# Fitting an antibody to the shell protein EutL

The surface this antibody covers on EutL, a bacterial microcompartment shell protein from Clostridium perfringens, is a set of strands rich in aromatic and aliphatic side chains. Helical residues border it, along with loops that mix phenylalanines with acidic and polar groups.

The target sequence, which may be one domain of EutL: GFVSANEDDSICYYAQCVSRTGSYLSKTAGIREGEALAYLVAPPLEAMYALDAALKAADVEMCEFFAPPTETNFAGALLTGSQSACKAACDAFAEAVQSVASNPLGF

The starting antibody Fv: VH: EVQLVQSGAEVKKPGSSVKVSCKASGGTSIVYSISWVRQAPGQGLEWMGGIIPLLEETNYAQKFQGRVTITADESTSTAYMELSSLRSEDTAVYYCARSKGPLFALLSSWGQGTLVTVSS VL: NFMLTQPHSVSESPGKTVTISCTRSSGSITKSNVYWYQQRPGSAPTTVIYRNNERPSGVPDRFSGSIDSSSNSASLTISGLKTEDEADYYCQSEDLSKMHSVFGGGTKLTVL

Backbone model:
Amino acid sequence: GFVSANEDDSICYYAQCVSRTGSYLSKTAGIREGEALAYLVAPPLEAMYALDAALKAADVEMCEFFAPPTETNFAGALLTGSQSACKAACDAFAEAVQSVASNPLGF
Amino acid sequence: EVQLVQSGAEVKKPGSSVKVSCKASGGTSIVYSISWVRQAPGQGLEWMGGIIPLLEETNYAQKFQGRVTITADESTSTAYMELSSLRSEDTAVYYCARSKGPLFALLSSWGQGTLVTVSS
Amino acid sequence: NFMLTQPHSVSESPGKTVTISCTRSSGSITKSNVYWYQQRPGSAPTTVIYRNNERPSGVPDRFSGSIDSSSNSASLTISGLKTEDEADYYCQSEDLSKMHSVFGGGTKLTVL
């Protein structure tokens, strides 16, 4: 489920690495069969910051951008790459959200 | 826009199971979720659970944990909800609803509902 | 999960304004978005407000939503009431940590 990035739970994120073997999603999203996914969601400002960190940290491609404003007021992306790349992207995203949540004025 | 068509009404005996289908057409997002929401006669809406098909991630309301199974077949754009060990209080209209974004919260499109009657 | 509490029923005359409240029992109402659904007898619900205060295409601007953090509640306000507004109204939010959806108990709106 969503993970709280701060003590009052005002900033939550979701970062899931998923291994996919099915061909139907590969066709629809342009994902090569057998590649992994990184499903990354956070509030808009945190998501934009953390998505940049994820893209820099791993050799992944963006399948879909959840551009703010979204109907759920969360933003993020669906990324694809190797399992290790998607894991790295998820880790980088989570660390970046937590960093911003811990130090909102300490850029 | 997304249209959701559900399977037809069912009459079931206590102790049995029911499986309701929900076929989606239209829409452009691959990150949707499908939720199942029921409504007993004269009562309010009750969320039972949902699935994010891309992730094969399911979440069930505690009340239904252990009795409900929600699945999706992405190749046919169809979600299923199976409720086991049926009781008379499970008599309700069962709706499927699809999110437009990456969460379960906004249920932007709803199926027509499926009446399940549990009687001896 | 938290609970969302709505009045059981509200009524008001055509042309007037009604406000339906939705109070969250634990945690802040601002932690997740609030959505509002209208349900007419015999029909599936339809969305009238999303993201606390946004209207889907086709929903009249006399429907509005708001959040009051001091009372930990959301509100649906319908101005210029019409007889066609007579319906049940539900608020909904999400318990993000569990990824559970939570509905309010519903409010029957009668337009007299």

All structures and outcomes here are computed rather than measured, so real binding may differ. Antibody residues carry a VH or VL label, and unlabelled residues belong to EutL. Numbering runs sequentially along each chain. Each round mutates the current lead, the best design so far.

Round 1. VH E57T is worth a look, because it is predicted to leave binding about the same. The glutamate, in CDR-H2, hydrogen bonds to Tyr14 and rests against it, while the shorter threonine only grazes Tyr14 and Gln16. New hydrogen bonds from VH Ser29 and the VH Ile30 backbone to Glu64 may offset the loss. The starting design remains the current lead.

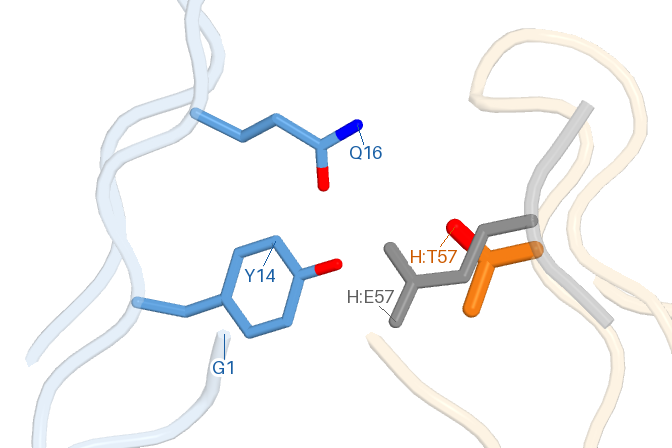
VH E57T near Tyr14 and Gln16, with the old side chain gray, the new one orange and target residues blue. These views use one predicted model apiece and draw its polar contacts as dashes; the discussion ignores those that don't recur across predictions.

Round 2. With VH L54E, predicted affinity drops sharply. The CDR-H2 leucine sits against Leu25, Leu37 and Leu78, and with glutamate there the antibody cannot be placed reliably. Burying a charge among leucines is probably too costly, and the mutation is dropped.

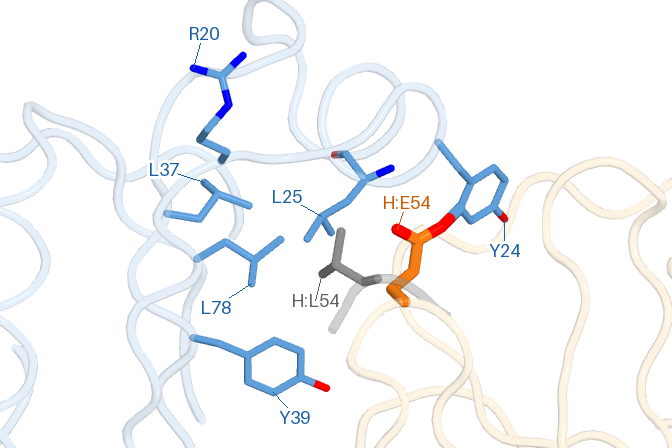
VH L54E with Leu25, Leu37 and Leu78.

Round 3. Per the model, VH V31Y + VL N33H+L96M moves binding downward. In CDR-H1, VH Val31 touches Tyr39 and Phe66; tyrosine keeps Phe66 and hydrogen bonds to Glu64 and, through its backbone, Tyr39. VL His33 keeps the bond to the Thr72 backbone and adds bonding to Asn73, while VL Met96 trades Phe2 for Asn73. VH Ile30 loses Ala29 and Leu78, so lost hydrophobic packing may outweigh the polar gains. None of the three is kept.

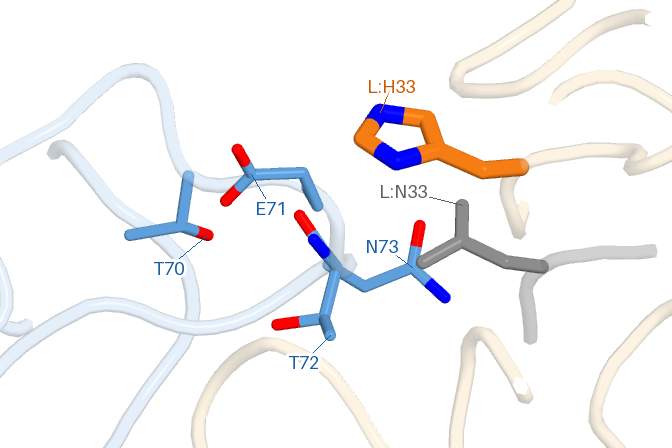
VL N33H beside the loop from Thr70 to Asn73.

Round 4. Once VH E57S + VL R51H is in place, the antibody is expected to bind far more loosely. The original glutamate bonds to Tyr14, and the CDR-L2 arginine lies along Pro69 and Glu71 while bonding to the Thr70 backbone. The variant has no trustworthy structure to inspect. Since VH position 57 tolerates threonine, losing the arginine beside an acidic loop is the likelier cause. Both mutations are discarded.

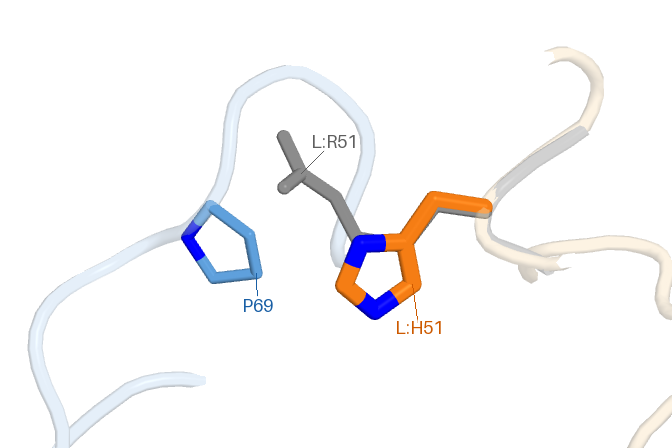
VL R51H near Pro69, with the old binder laid onto the new pose.

Round 5. VL N33D+L96Y deserves a look, because it improves predicted binding. In CDR-L1, aspartate gives up asparagine's bond to the Thr72 backbone and hardly reaches that loop. In CDR-L3, tyrosine keeps leucine's contacts with Phe2 and Phe74 and adds Cys12. A ring plausibly suits those aromatic neighbours, but this round cannot separate the two mutations. The pair joins the current lead.

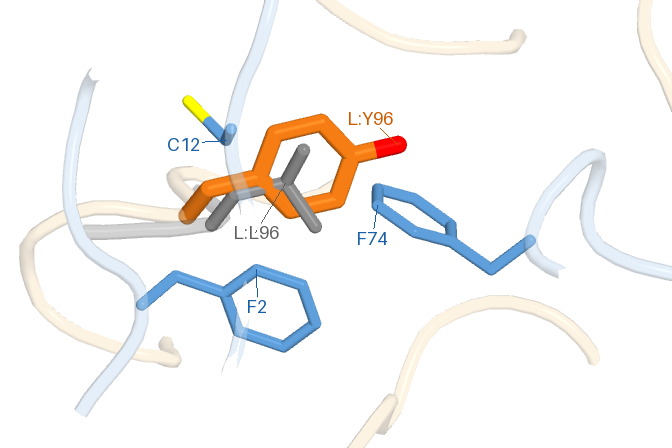
VL L96Y with Phe2, Cys12 and Phe74.

Round 6. With VH L54V+G101P + VL K31L, affinity is expected to increase. Valine only brushes the patch where leucine pressed on Leu37 and Leu78. In CDR-H3, proline reaches Phe66 where glycine merely skimmed Tyr39, and it may also stiffen the loop. VL Leu31 stays against Asp9 without lysine's salt bridge. Elsewhere, VH Pro102 gains Phe74 and the VH Ile30 backbone bonds to Glu64. All three carry forward, their separate contributions unknown.

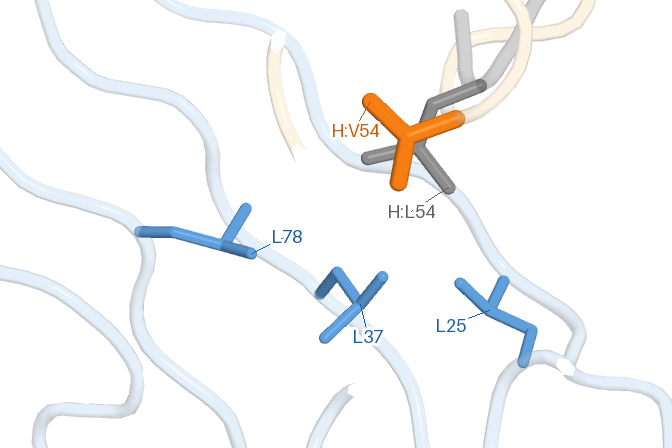
VH L54V with Leu25, Leu37 and Leu78.

Round 7. After VH S29A+P102K + VL Y50R, modelled binding falls far below the current lead. The mutations replace a serine bonded to Glu64, a proline seated on Val41 and Phe74, and a framework tyrosine against Glu71. No dependable complex emerges. Lysine on that hydrophobic patch is a plausible culprit, though the others may contribute, and all are dropped.

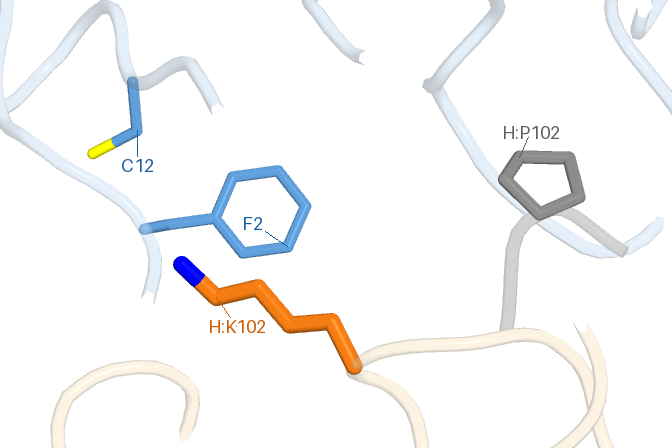
VH P102K near Phe2 and Cys12, with the old binder laid onto the new pose.

Round 8. Once VH V31A is made, the antibody is predicted to bind more tightly. Alanine keeps valine's contacts with Tyr39 and Phe66, gives up Leu78 and bonds to Glu64 through its backbone. VH Ile52 now meets Tyr39, while VL Asp33 and VL Tyr35 bond to the backbones of Asn73 and Glu71, respectively. The smaller side chain may let the antibody settle closer. This becomes the current lead.

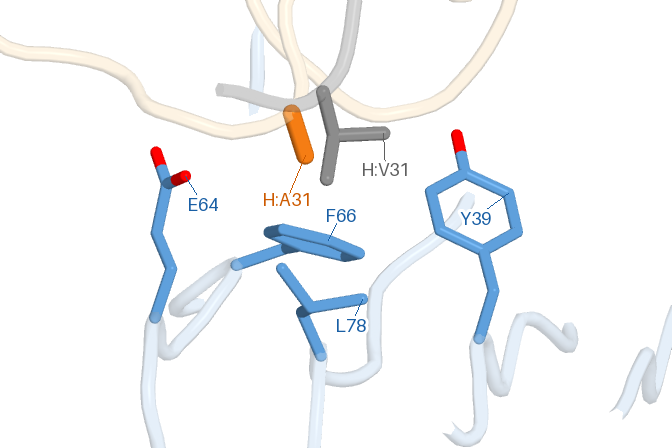
VH V31A with Tyr39, Glu64, Phe66 and Leu78.

Round 9. VH P101Y + VL R51Y merits attention, because it impairs predicted binding. VH Tyr101 retains Phe66 and adds Thr70. VL Tyr51 bonds to Asn73 but abandons arginine's hold on Glu71 and the Thr70 backbone. VH Lys100 also loses its salt bridge to Glu71, and VH Pro102 leaves Val41. A poorer grip around Glu71 may be responsible, and neither mutation stays.

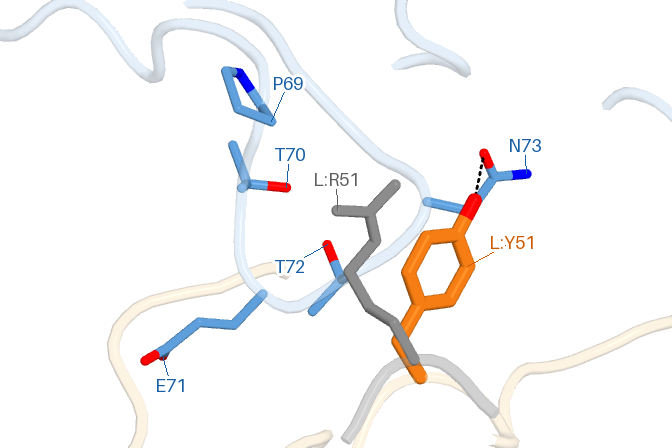
VL R51Y along the loop from Pro69 to Asn73.

Round 10. With VH P102Y + VL Y96L+S97I, computed affinity decreases. VH Tyr102 keeps proline's contacts with Val41, Phe66 and Phe74 and adds hydrogen bonds to Tyr39, Thr72 and the Phe74 backbone. VL Leu96 holds Phe2 and Phe74 as tyrosine did, and VL Ile97 reaches Val3. These contacts do not explain the decline, although farther away VH Ile30 loses Ala29 and Cys63, and VH Val54 loses Leu78. The current lead stands.

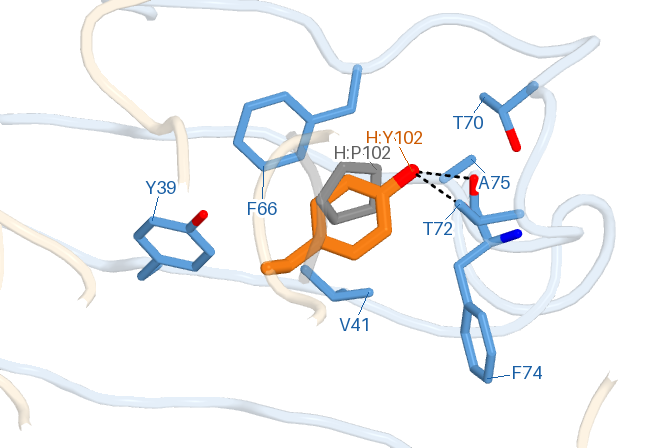
VH P102Y among Tyr39, Val41, Phe66, Thr72 and Phe74.

Round 11. Per the model, VL S97L moves binding neither up nor down. The CDR-L3 serine scarcely meets Gly1 and Phe2, whereas leucine lies on Val3, Ser4 and Cys12. Losses elsewhere, including VH Ile52 on Tyr39 and VH Val54 on Leu78, may cancel the extra packing. Serine stays.

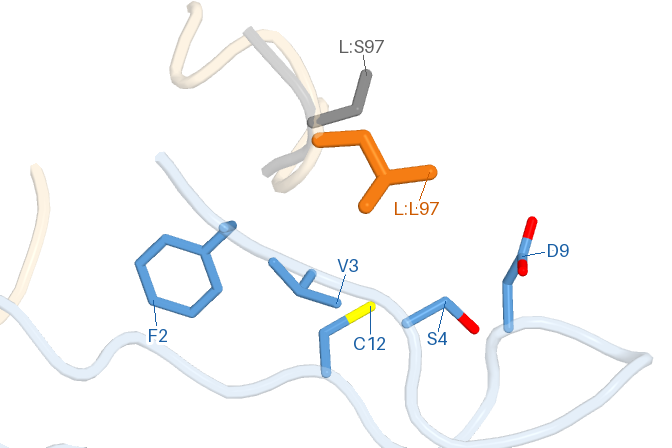
VL S97L with Phe2, Val3, Ser4 and Cys12.

Round 12. Once VH E57T is introduced into the current lead, the antibody is expected to bind much as before. Here glutamate only grazes Tyr14, and threonine does likewise with Tyr14 and Val18, so little seems to be at stake. The mutation is not kept.

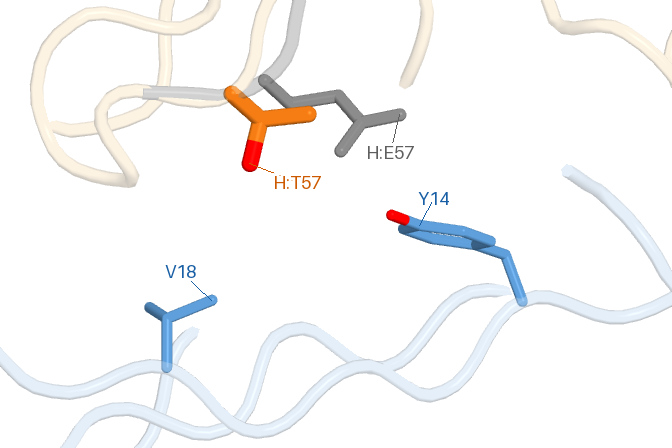
VH E57T near Tyr14 and Val18.

Round 13. VH L103W is worth a look, because it leaves predicted binding about level. Tryptophan keeps this CDR-H3 position's Phe2 contact and backbone bond to Tyr39, and trades Phe74 for packing against Tyr14 and Tyr39. Meanwhile VL Tyr96 loses hold of Phe2, so the larger ring appears simply to redistribute contacts. The current lead is unchanged.

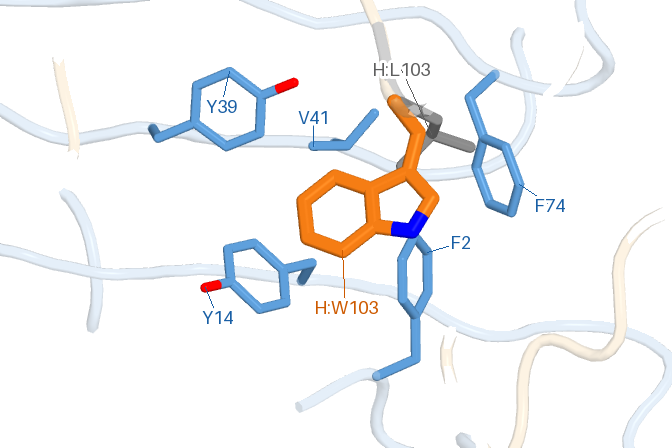
VH L103W among Phe2, Tyr14, Tyr39 and Phe74.

Round 14. With VH L103P, affinity is predicted to rise slightly. Proline keeps Phe2 but loses Phe74 and the backbone bond to Tyr39. Its neighbours shift: VH Pro101 gains Tyr39 and a backbone bond to Thr72, while VH Pro102 leaves Val41, Phe66 and Thr70 for Phe2. Three consecutive prolines may hold CDR-H3 in a useful shape. The mutation carries forward.

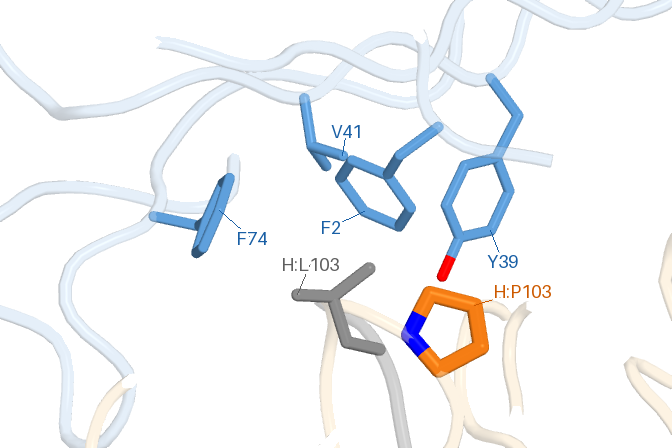
VH L103P with Phe2, Tyr39, Val41 and Phe74.

Round 15. After VL Y96L, modelled binding holds roughly steady. Leucine loses Cys12 but preserves the packing against Phe2 and Phe74 and the backbone bond to Phe2. An aromatic ring therefore seems unnecessary in this background, which cautions against crediting round 5 to tyrosine alone. The current lead keeps its tyrosine.

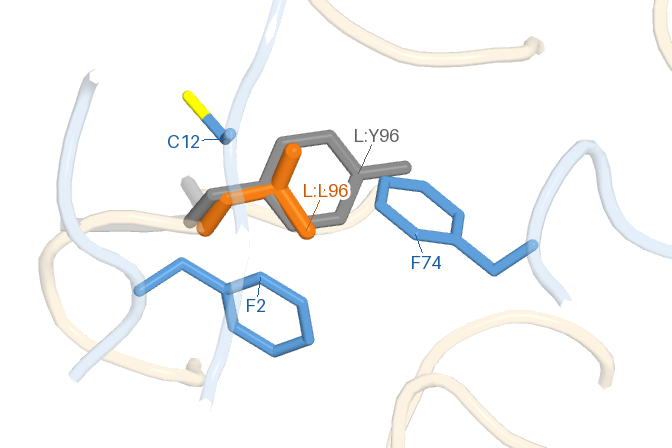
VL Y96L with Phe2, Cys12 and Phe74.

Round 16. Once VL S97Y is in place, the antibody is predicted to bind about as before. Tyrosine covers Phe2, Val3 and Ser4, where serine made only glancing contact, but VH Pro101 loses Tyr39 and its bond to Thr72. As with leucine, extra bulk here brings no evident benefit, and serine remains.

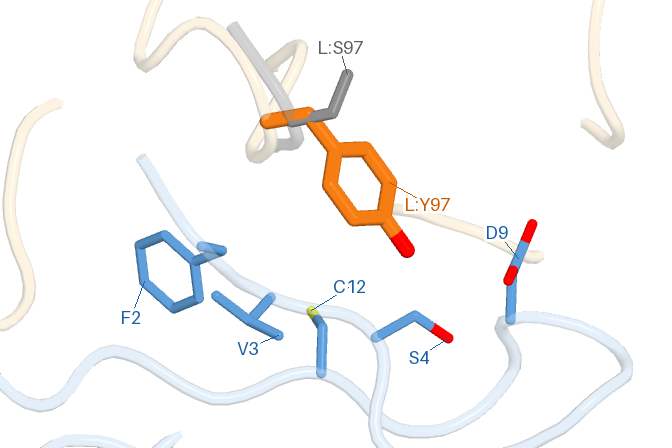
VL S97Y beside Phe2, Val3 and Ser4.

Round 17. VH L106H deserves a look, because it hardly moves predicted binding. Like the CDR-H3 leucine it replaces, histidine rests on Glu71, and it adds a hydrogen bond to it. The loss of VH Glu56's salt bridge and VH Val54's backbone bond to Arg20 may balance that gain. Leucine is retained.

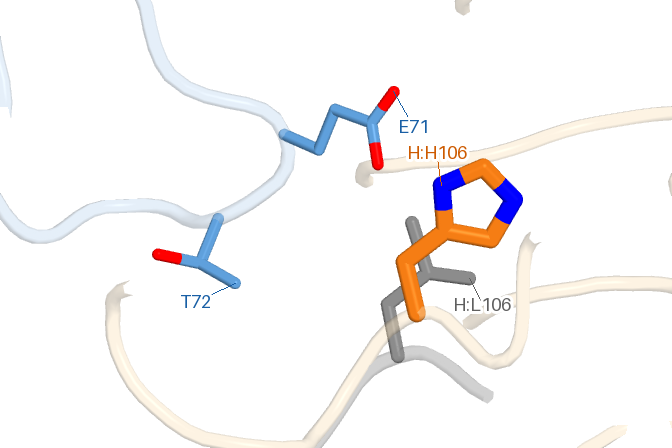
VH L106H with Glu71 and Thr72.

Round 18. With VH E57T, affinity is expected to stay put. Glutamate bonds to Tyr14 in the current lead, and threonine barely reaches it. As in round 1, that bond appears dispensable, but removing it gains nothing, so glutamate stays.

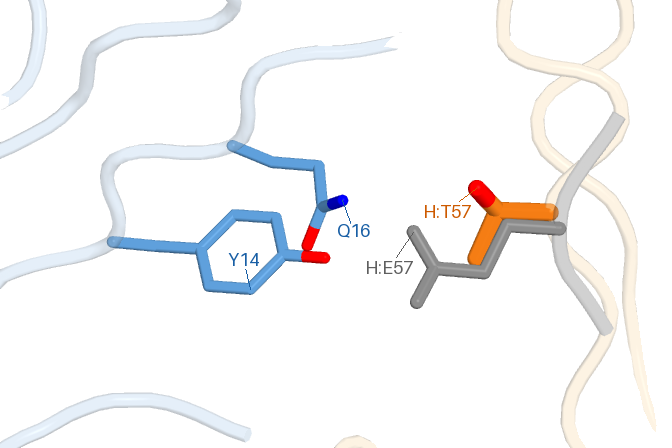
VH E57T near Tyr14 and Gln16.

The best design overall comes from round 14 and carries VH V31A+L54V+G101P+L103P + VL K31L+N33D+L96Y. Its predicted binding is far better than the starting antibody's, and its interface is modelled with confidence.

Its sequence: VH: EVQLVQSGAEVKKPGSSVKVSCKASGGTSIAYSISWVRQAPGQGLEWMGGIIPVLEETNYAQKFQGRVTITADESTSTAYMELSSLRSEDTAVYYCARSKPPPFALLSSWGQGTLVTVSS VL: NFMLTQPHSVSESPGKTVTISCTRSSGSITLSDVYWYQQRPGSAPTTVIYRNNERPSGVPDRFSGSIDSSSNSASLTISGLKTEDEADYYCQSEDYSKMHSVFGGGTKLTVL

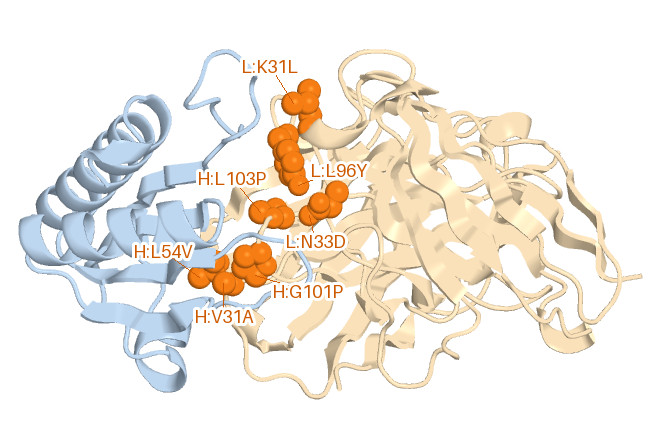
The final complex, with EutL pale blue, the antibody pale orange and side chains that differ from the start as orange spheres.

The predictions favor compact, nonpolar side chains over EutL's strands. Alanine at VH 31, beside Phe66 with its backbone bonded to Glu64, is the clearest single gain. VH Ile30, VH Ile52, VH Val54 and VH Leu55 cover the area around Tyr39 and Leu78. Prolines at VH 101 to 103 fit the patch formed by Phe2, Val41, Phe66 and Phe74, and either tyrosine or leucine serves at VL 96. Around the edges, the favored design places VH Glu56 and VH Glu74 by Arg20, and VL Tyr50 and VL Arg51 against the Glu71 loop.

Above all, the predictions argue against glutamate at VH 54. Less certainly, since these mutations come only in combinations, they disfavor replacing VL Arg51, putting lysine at VH 102, or putting tyrosine at VH 31, 101 or 102. Swaps at VH 57, VH 106 and VL 97 make little difference, even when they add contacts. What EutL appears to want is a close hydrophobic fit across its strands, with complementary polar groups at the rim.